Client: What is the starting design, and how does it sit?

Consultant: It is a 77-residue minibinder against a DUF6194 domain-containing protein from Actinomycetota.

Target: MTETEILDHLRDLDDVVVQTAGPGDGSPEAAWGDSFATVGAGRSLAERGQPFTTVVTKDYPGFDAVSALSAPGRFRVNVQLDRATFRSSFGFAPREAGSHLDGIDFAESDVLLPHPTYAGQSWACVVLPGERTSDLLRDLVDRAHAAALARLARRAE

Starting binder: DELDAEIESWVLMYIDFFLLFAEQFPGMTVEEIIDVMVRWVKDQYPDVVDDDEDEEEFLERARAKFEETLGDSDLLR

Co-folded model of the target and the binder:
Amino acid sequence: MTETEILDHLRDLDDVVVQTAGPGDGSPEAAWGDSFATVGAGRSLAERGQPFTTVVTKDYPGFDAVSALSAPGRFRVNVQLDRATFRSSFGFAPREAGSHLDGIDFAESDVLLPHPTYAGQSWACVVLPGERTSDLLRDLVDRAHAAALARLARRAE
Amino acid sequence: DELDAEIESWVLMYIDFFLLFAEQFPGMTVEEIIDVMVRWVKDQYPDVVDDDEDEEEFLERARAKFEETLGDSDLLR
Repeated sequence: MTETEILDHLRDLDDVVVQTAGPGDGSPEAAWGDSFATVGAGRSLAERGQPFTTVVTKDYPGFDAVSALSAPGRFRVNVQLDRATFRSSFGFAPREAGSHLDGIDFAESDVLLPHPTYAGQSWACVVLPGERTSDLLRDLVDRAHAAALARLARRAE
Repeated sequence: DELDAEIESWVLMYIDFFLLFAEQFPGMTVEEIIDVMVRWVKDQYPDVVDDDEDEEEFLERARAKFEETLGDSDLLR
């Protein structure tokens, strides 16, 4: 799965806005080329949901630099999982993540990993999705999208 | 307590998201942006907290943490 293919997939999902940071939009240079998917395209900006999937293309020095993303052609897809899916994927709950991240190679490609920074908030990631993870990642992104829509729907309750 | 630590972790993540995507909120005041992030915390509430913590108290604590963290920042415009 290429970066373009995941972004096109996100854009085809119902009620999704995909935004890519770039020069002149006020974002920090480290974020340029990164993309974020939110639900609520028919809502005002103030009423949109949080990002449910992001695509990052560069290391953030001193913050998120463990996936070697600044090497040419590398990107990482980040996706927020529901807690049950996170636990079944990794064998621990999101709030337990801090004791389970040691020894993980976050630069490894084509493997589902807990997010190096946000695993505690139920985020997972894949660097360079390939034959092992592309179908799984599409399924997880679709589930994250459905959860994001459900969160917006609950606001009316 | 563990609930305070969990609230803080979510608040800090959303502040990180905001700082990366600030231009996506053009023309919004600091207070309006905090309102958006508090709403995001509310969206996660059923999935974040497993105990009997009062939703209103949870959101008040989250808002206070956003205000504390962003009160010293010149990054919002």

The binder's first helix lies against target Q50, P51, Y118 and Q121. Its second helix and the following acidic loop meet target R83, R151, R154 and R155. All structures and binding effects here are computed, and none has been tested experimentally. Substitutions are always in the binder, their contact partners are the target's, and the reference is the best design so far.

Client: Categorise D16Y, R39K and D50F. D16 hydrogen-bonds to Y118 and touches F63, R39 lies against R155, and D50 pairs with R83.

Consultant: Predicted to be affinity-reducing. Y16 meets Y60, F50 meets R95, and K39 stays by R155. Losing a hydrogen bond and a salt bridge may explain it.

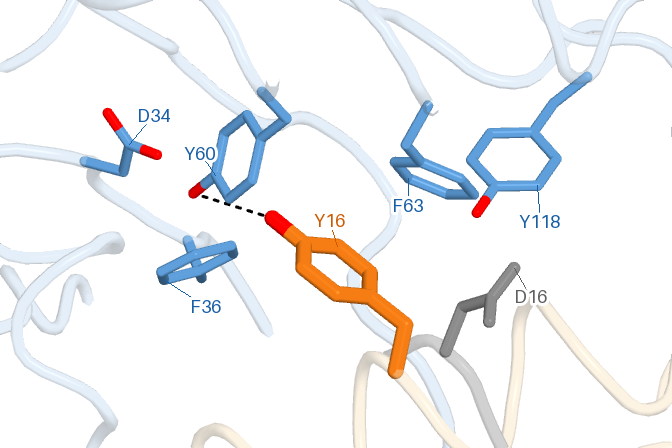
D16Y near target Y60, F63 and Y118, with the old side chain gray, the new orange and the target blue. Throughout, dashed lines are the polar contacts of just the one model drawn; the description keeps to bonds found in a majority of the models.

Client: Rate F21W, D43E and D50E: helps, hurts or neutral? F21 touches F36 and P51, while D43 and D50 pair with R155 and R83.

Consultant: Neutral, as modelled. W21 adds a hydrogen bond to Q19, E43 keeps its salt bridge, and E50 moves to R95. Gains and losses may cancel.

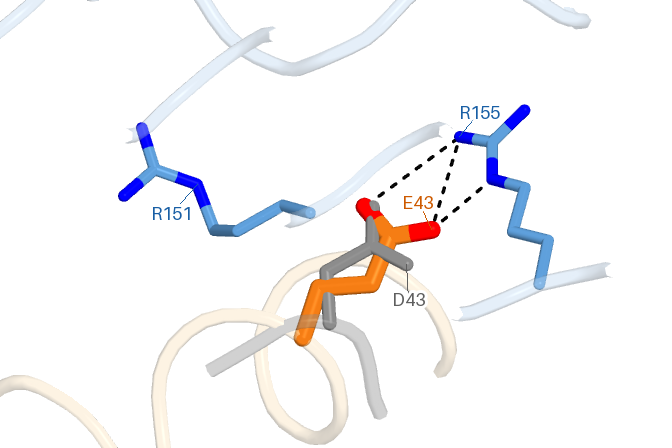
D43E beside target R151 and R155.

Client: What is expected of P26R, P46W and D47R? P26 has no steady partner, P46 grazes R83 and R154, and D47 pairs with R151 and R154.

Consultant: Likely comparable to the reference. R47 loses both salt bridges but hydrogen-bonds to L81's backbone and, through its own backbone, to R83. W46 rests on R154, perhaps compensating.

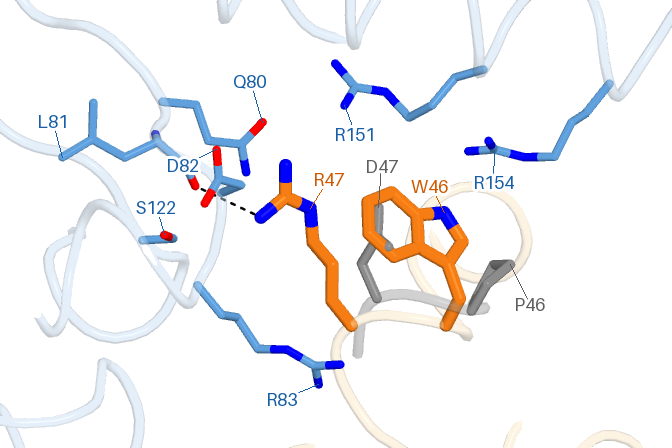
D47R and P46W among target L81, R83, R151 and R154.

Client: Categorise M13V, F25Y and D43T. M13 touches Y118 and Q121, F25 touches L45, and D43 pairs with R155.

Consultant: Strongly affinity-reducing by prediction, with no reliable pose. Shortening binder M13 and neutralising D43 could weaken two separate patches.

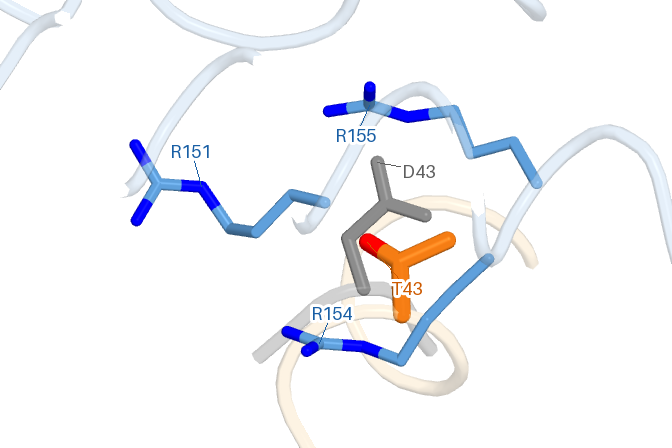
D43T with target R151, R154 and R155.

Client: Rate D16E, L20V and Q44E. D16 bonds to Y118, L20 touches Y60, and Q44 bonds to Q50.

Consultant: They hurt, in the model. E16 keeps its partners, V20 meets A31 and F36, and E44 adds a bond to Q80. However, the pose shifts and binder Y14 and F17 lose contacts, which may outweigh that.

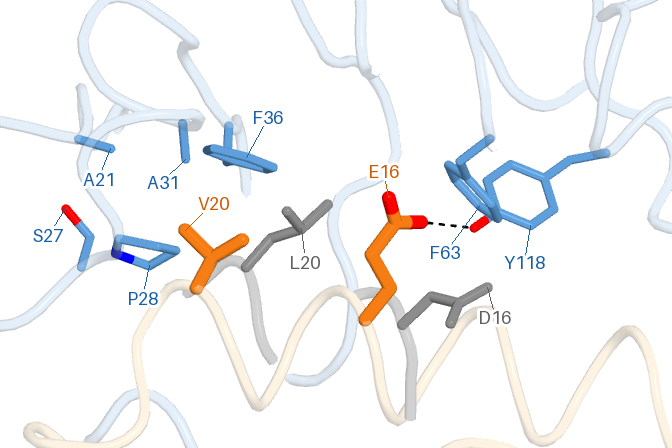
L20V and D16E near target A31, F36, F63 and Y118.

Client: What about E23N, F25I and P26V? E23 touches G26, F25 rests on L45, and P26 has no steady contact.

Consultant: Likely on a par with the reference. N23 bonds to D25's backbone, while I25 only brushes L45. Binder F18 and F21 now cover that leucine, possibly making up the difference.

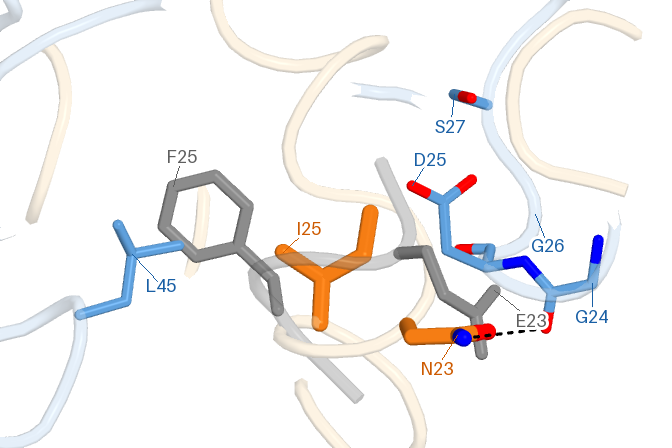
E23N and F25I near target D25, G26 and L45.

Client: Categorise Y14V and L20I. Y14 hydrogen-bonds to Q50, and L20 touches Y60.

Consultant: Predicted to be affinity-enhancing, so this becomes the reference. V14 nearly leaves Q50, I20 settles on F36, and binder F17 and F21 gain contacts. Removing the bulky tyrosine may let the helix seat better, though either substitution could be responsible.

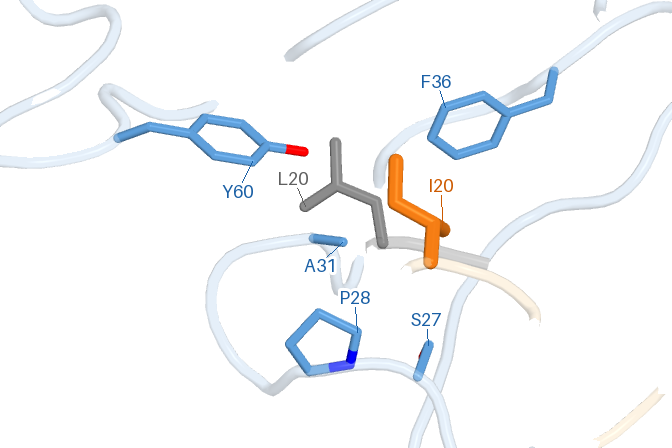
L20I near target A31, F36 and Y60.

Client: Rate W40D, D47M and D50E. W40 covers L45, G49 and Q50, D47 pairs with R151 and R154, and D50 now pairs with R95.

Consultant: They are expected to hurt badly, and no dependable pose emerges. Losing tryptophan packing and D47's salt bridges together may be too much.

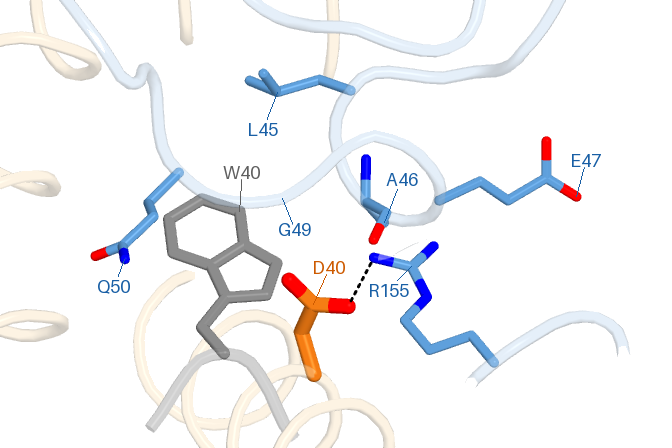
W40D near target L45, G49 and Q50.

Client: What is expected of F17Y and L19F? F17 touches Q50, P51 and W123, and L19 grazes P28.

Consultant: Likely similar to the reference. Y17 keeps Q50 and P51, exchanging W123 for F36 and L45, while F19 stays peripheral. Retaining a ring probably preserves the packing.

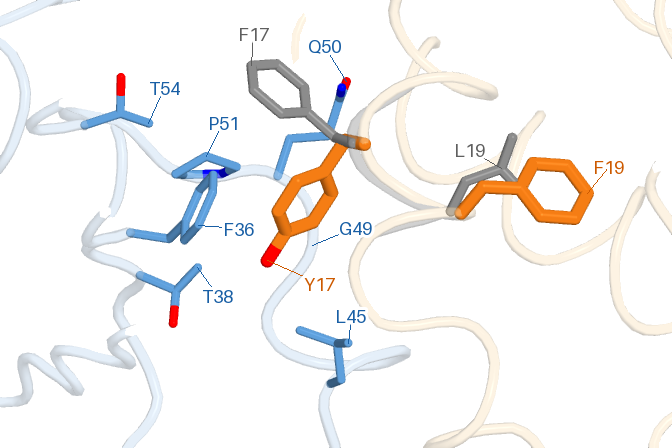
F17Y and L19F, with target F36, L45, Q50 and P51.

Client: Categorise F17E and R39Y. F17 sits on Q50, P51 and W123, and R39 bonds to A46's backbone beside R155.

Consultant: Sharply affinity-reducing, by prediction. E17 bonds to Q50 but loses W123, and Y39 loses the backbone bond. A carboxylate probably suits the nonpolar surface around P51 poorly.

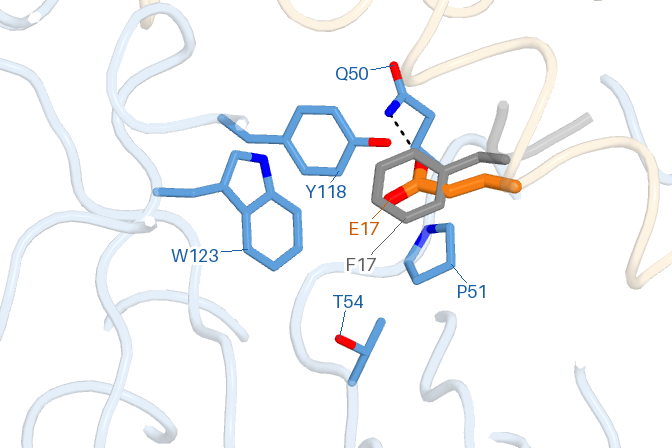
F17E among target Q50, P51 and W123.

Client: Rate D16V, F17R and Q44K. D16 bonds to Y118, F17 covers P51, and Q44 bonds to Q50 and Q80 beside R151.

Consultant: They hurt greatly in the model, leaving no trustworthy pose. Valine's side chain cannot hydrogen-bond, arginine brings charge to a nonpolar patch, and lysine may repel R151. Any could contribute.

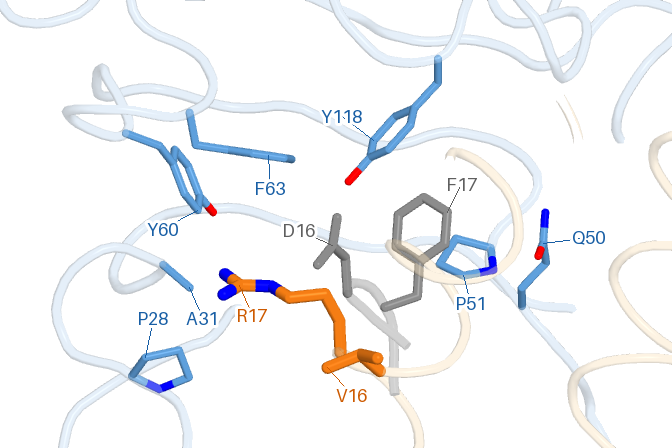
F17R and D16V overlaid on the reference pose, near target P51, F63 and Y118.

Client: What about D16I, F25Y and D52G? D16 bonds to Y118, F25 touches L45 and A46, and D52 pairs with R95.

Consultant: Likely much impaired, again without a reliable pose. Removing both aspartates plausibly costs two polar anchors.

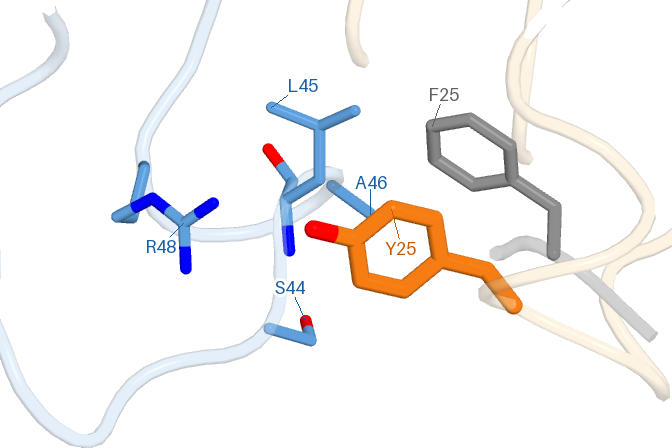
F25Y overlaid on the reference pose, beside target L45 and A46.

Client: Categorise F17L, Q24E and V49I. F17 touches Q50, P51 and W123, Q24 bonds to Q19, and V49's backbone bonds to R83.

Consultant: Affinity-enhancing, as computed, and all three carry forward. L17 fits against F36, Q50 and P51, and I49 keeps the backbone bond. E24 pairs with R48 and bonds to L45's backbone, a plausible source of the gain.

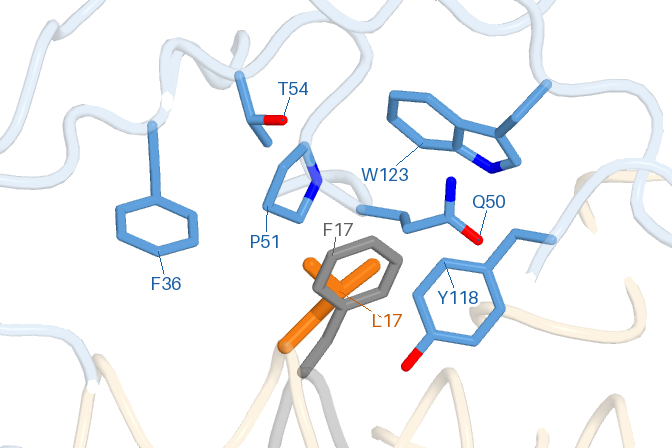
F17L among target F36, Q50, P51 and W123.

Client: Rate W10S, L17A and F21N. W10 touches Q121, L17 covers F36, Q50 and P51, and F21 touches L45.

Consultant: They are predicted to hurt severely, with no credible pose. Shrinking three hydrophobic side chains probably leaves too little surface to bury.

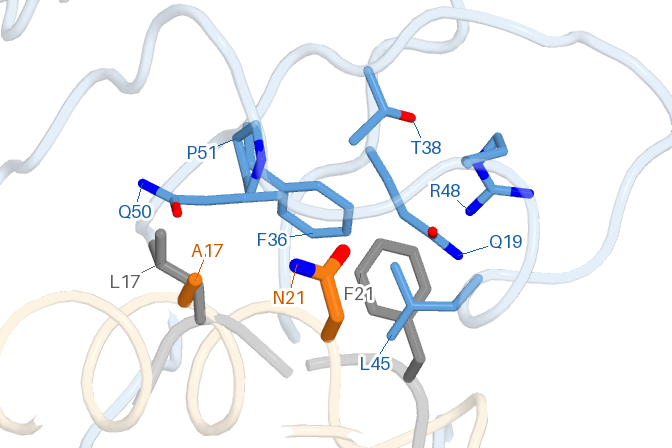
F21N and L17A near target F36, L45 and P51.

Client: What is expected of A22P, F25Y and W40D? A22 touches G26, F25 touches L45, and W40 covers G49, Q50 and P51 while bonding to R48's backbone.

Consultant: Likely improved, making this the reference. D40 hydrogen-bonds to Q50, Y25 rests on A46, and P22 may stiffen the loop. Both F25Y and W40D appeared in much poorer designs, so their companion substitutions or the changed background evidently matter.

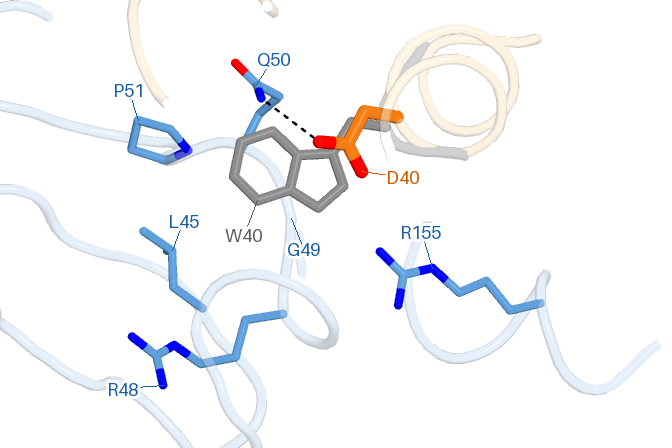
W40D beside target G49, Q50 and P51.

Client: Categorise L12E, L17V and D47M. L12 has no steady partner, L17 touches L45, Q50 and P51, and D47 pairs with R151 and R154.

Consultant: Predicted to be strongly affinity-reducing. V17 no longer reaches L45, and M47 trades its salt bridges for contact with Q80. Nearby backbone bonds also vanish, suggesting the loop loosens.

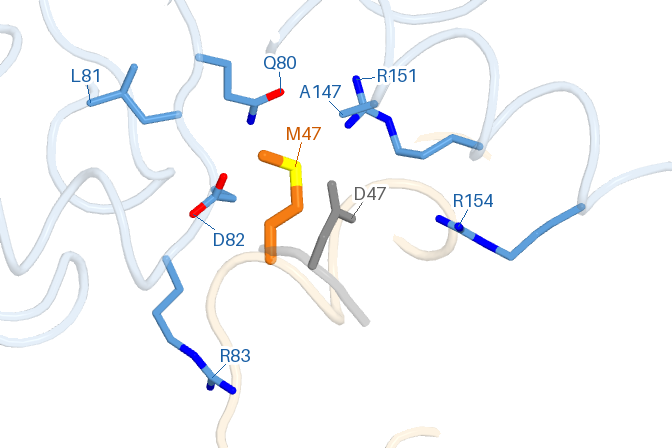
D47M near target Q80, R83, R151 and R154.

Client: Rate D16N, L17V and V36I. D16 touches F63 and bonds to Y118, L17 covers L45, Q50 and P51, and V36 touches A46.

Consultant: They hurt considerably, as modelled. N16 keeps its bond but loses F63, I36 stays on A46, and V17 again misses L45. Valine may be too short, though it is never tried alone.

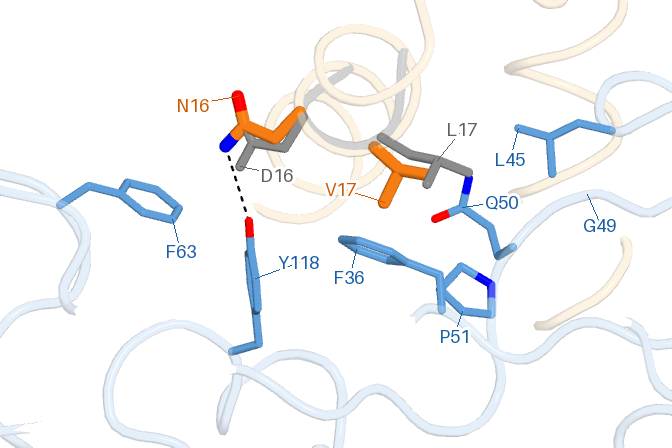
L17V and D16N near target L45, P51, F63 and Y118.

Client: Which design is best overall?

Consultant: The one carrying Y14V, F17L, L20I, A22P, Q24E, F25Y, W40D and V49I. Its predicted binding is far better than the starting design's, with a confidently modelled interface.

Final binder: DELDAEIESWVLMVIDLFLIFPEEYPGMTVEEIIDVMVRDVKDQYPDVIDDDEDEEEFLERARAKFEETLGDSDLLR

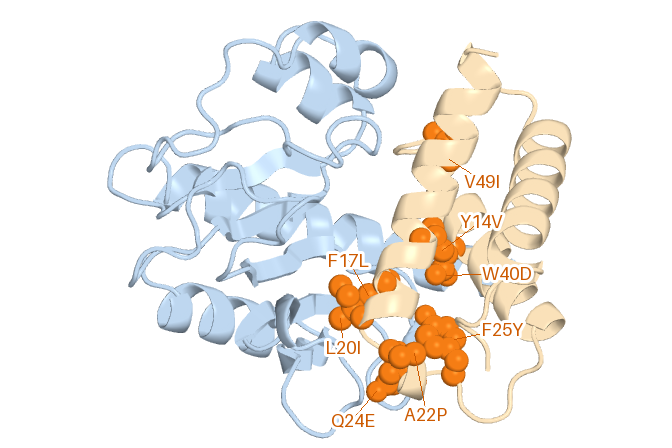
The final complex, with the target pale blue, the binder pale orange and substituted side chains as orange spheres.

Client: What does this target want from a binder?

Consultant: The predictions favor hydrophobic cover over target F36, L45 and P51, from leucine or an aromatic at binder position 17, alongside I20 and F21. Binder W10 and M13 extend it toward target Q121 and Y118.

They also favor polar anchors: binder D16 to target Y118, E24 to Q19 and L45's backbone, D40 to Q50, and Q44 to Q80. Acidic binder residues at 43, 47 and 50 complement the target's arginines, supported by backbone bonds from the loop.

Avoid charged or small residues at binder position 17, replacing D16, and methionine at 47, although arginine there is tolerated alongside P46W. Since substitutions always come in groups, these single-position preferences remain inferences.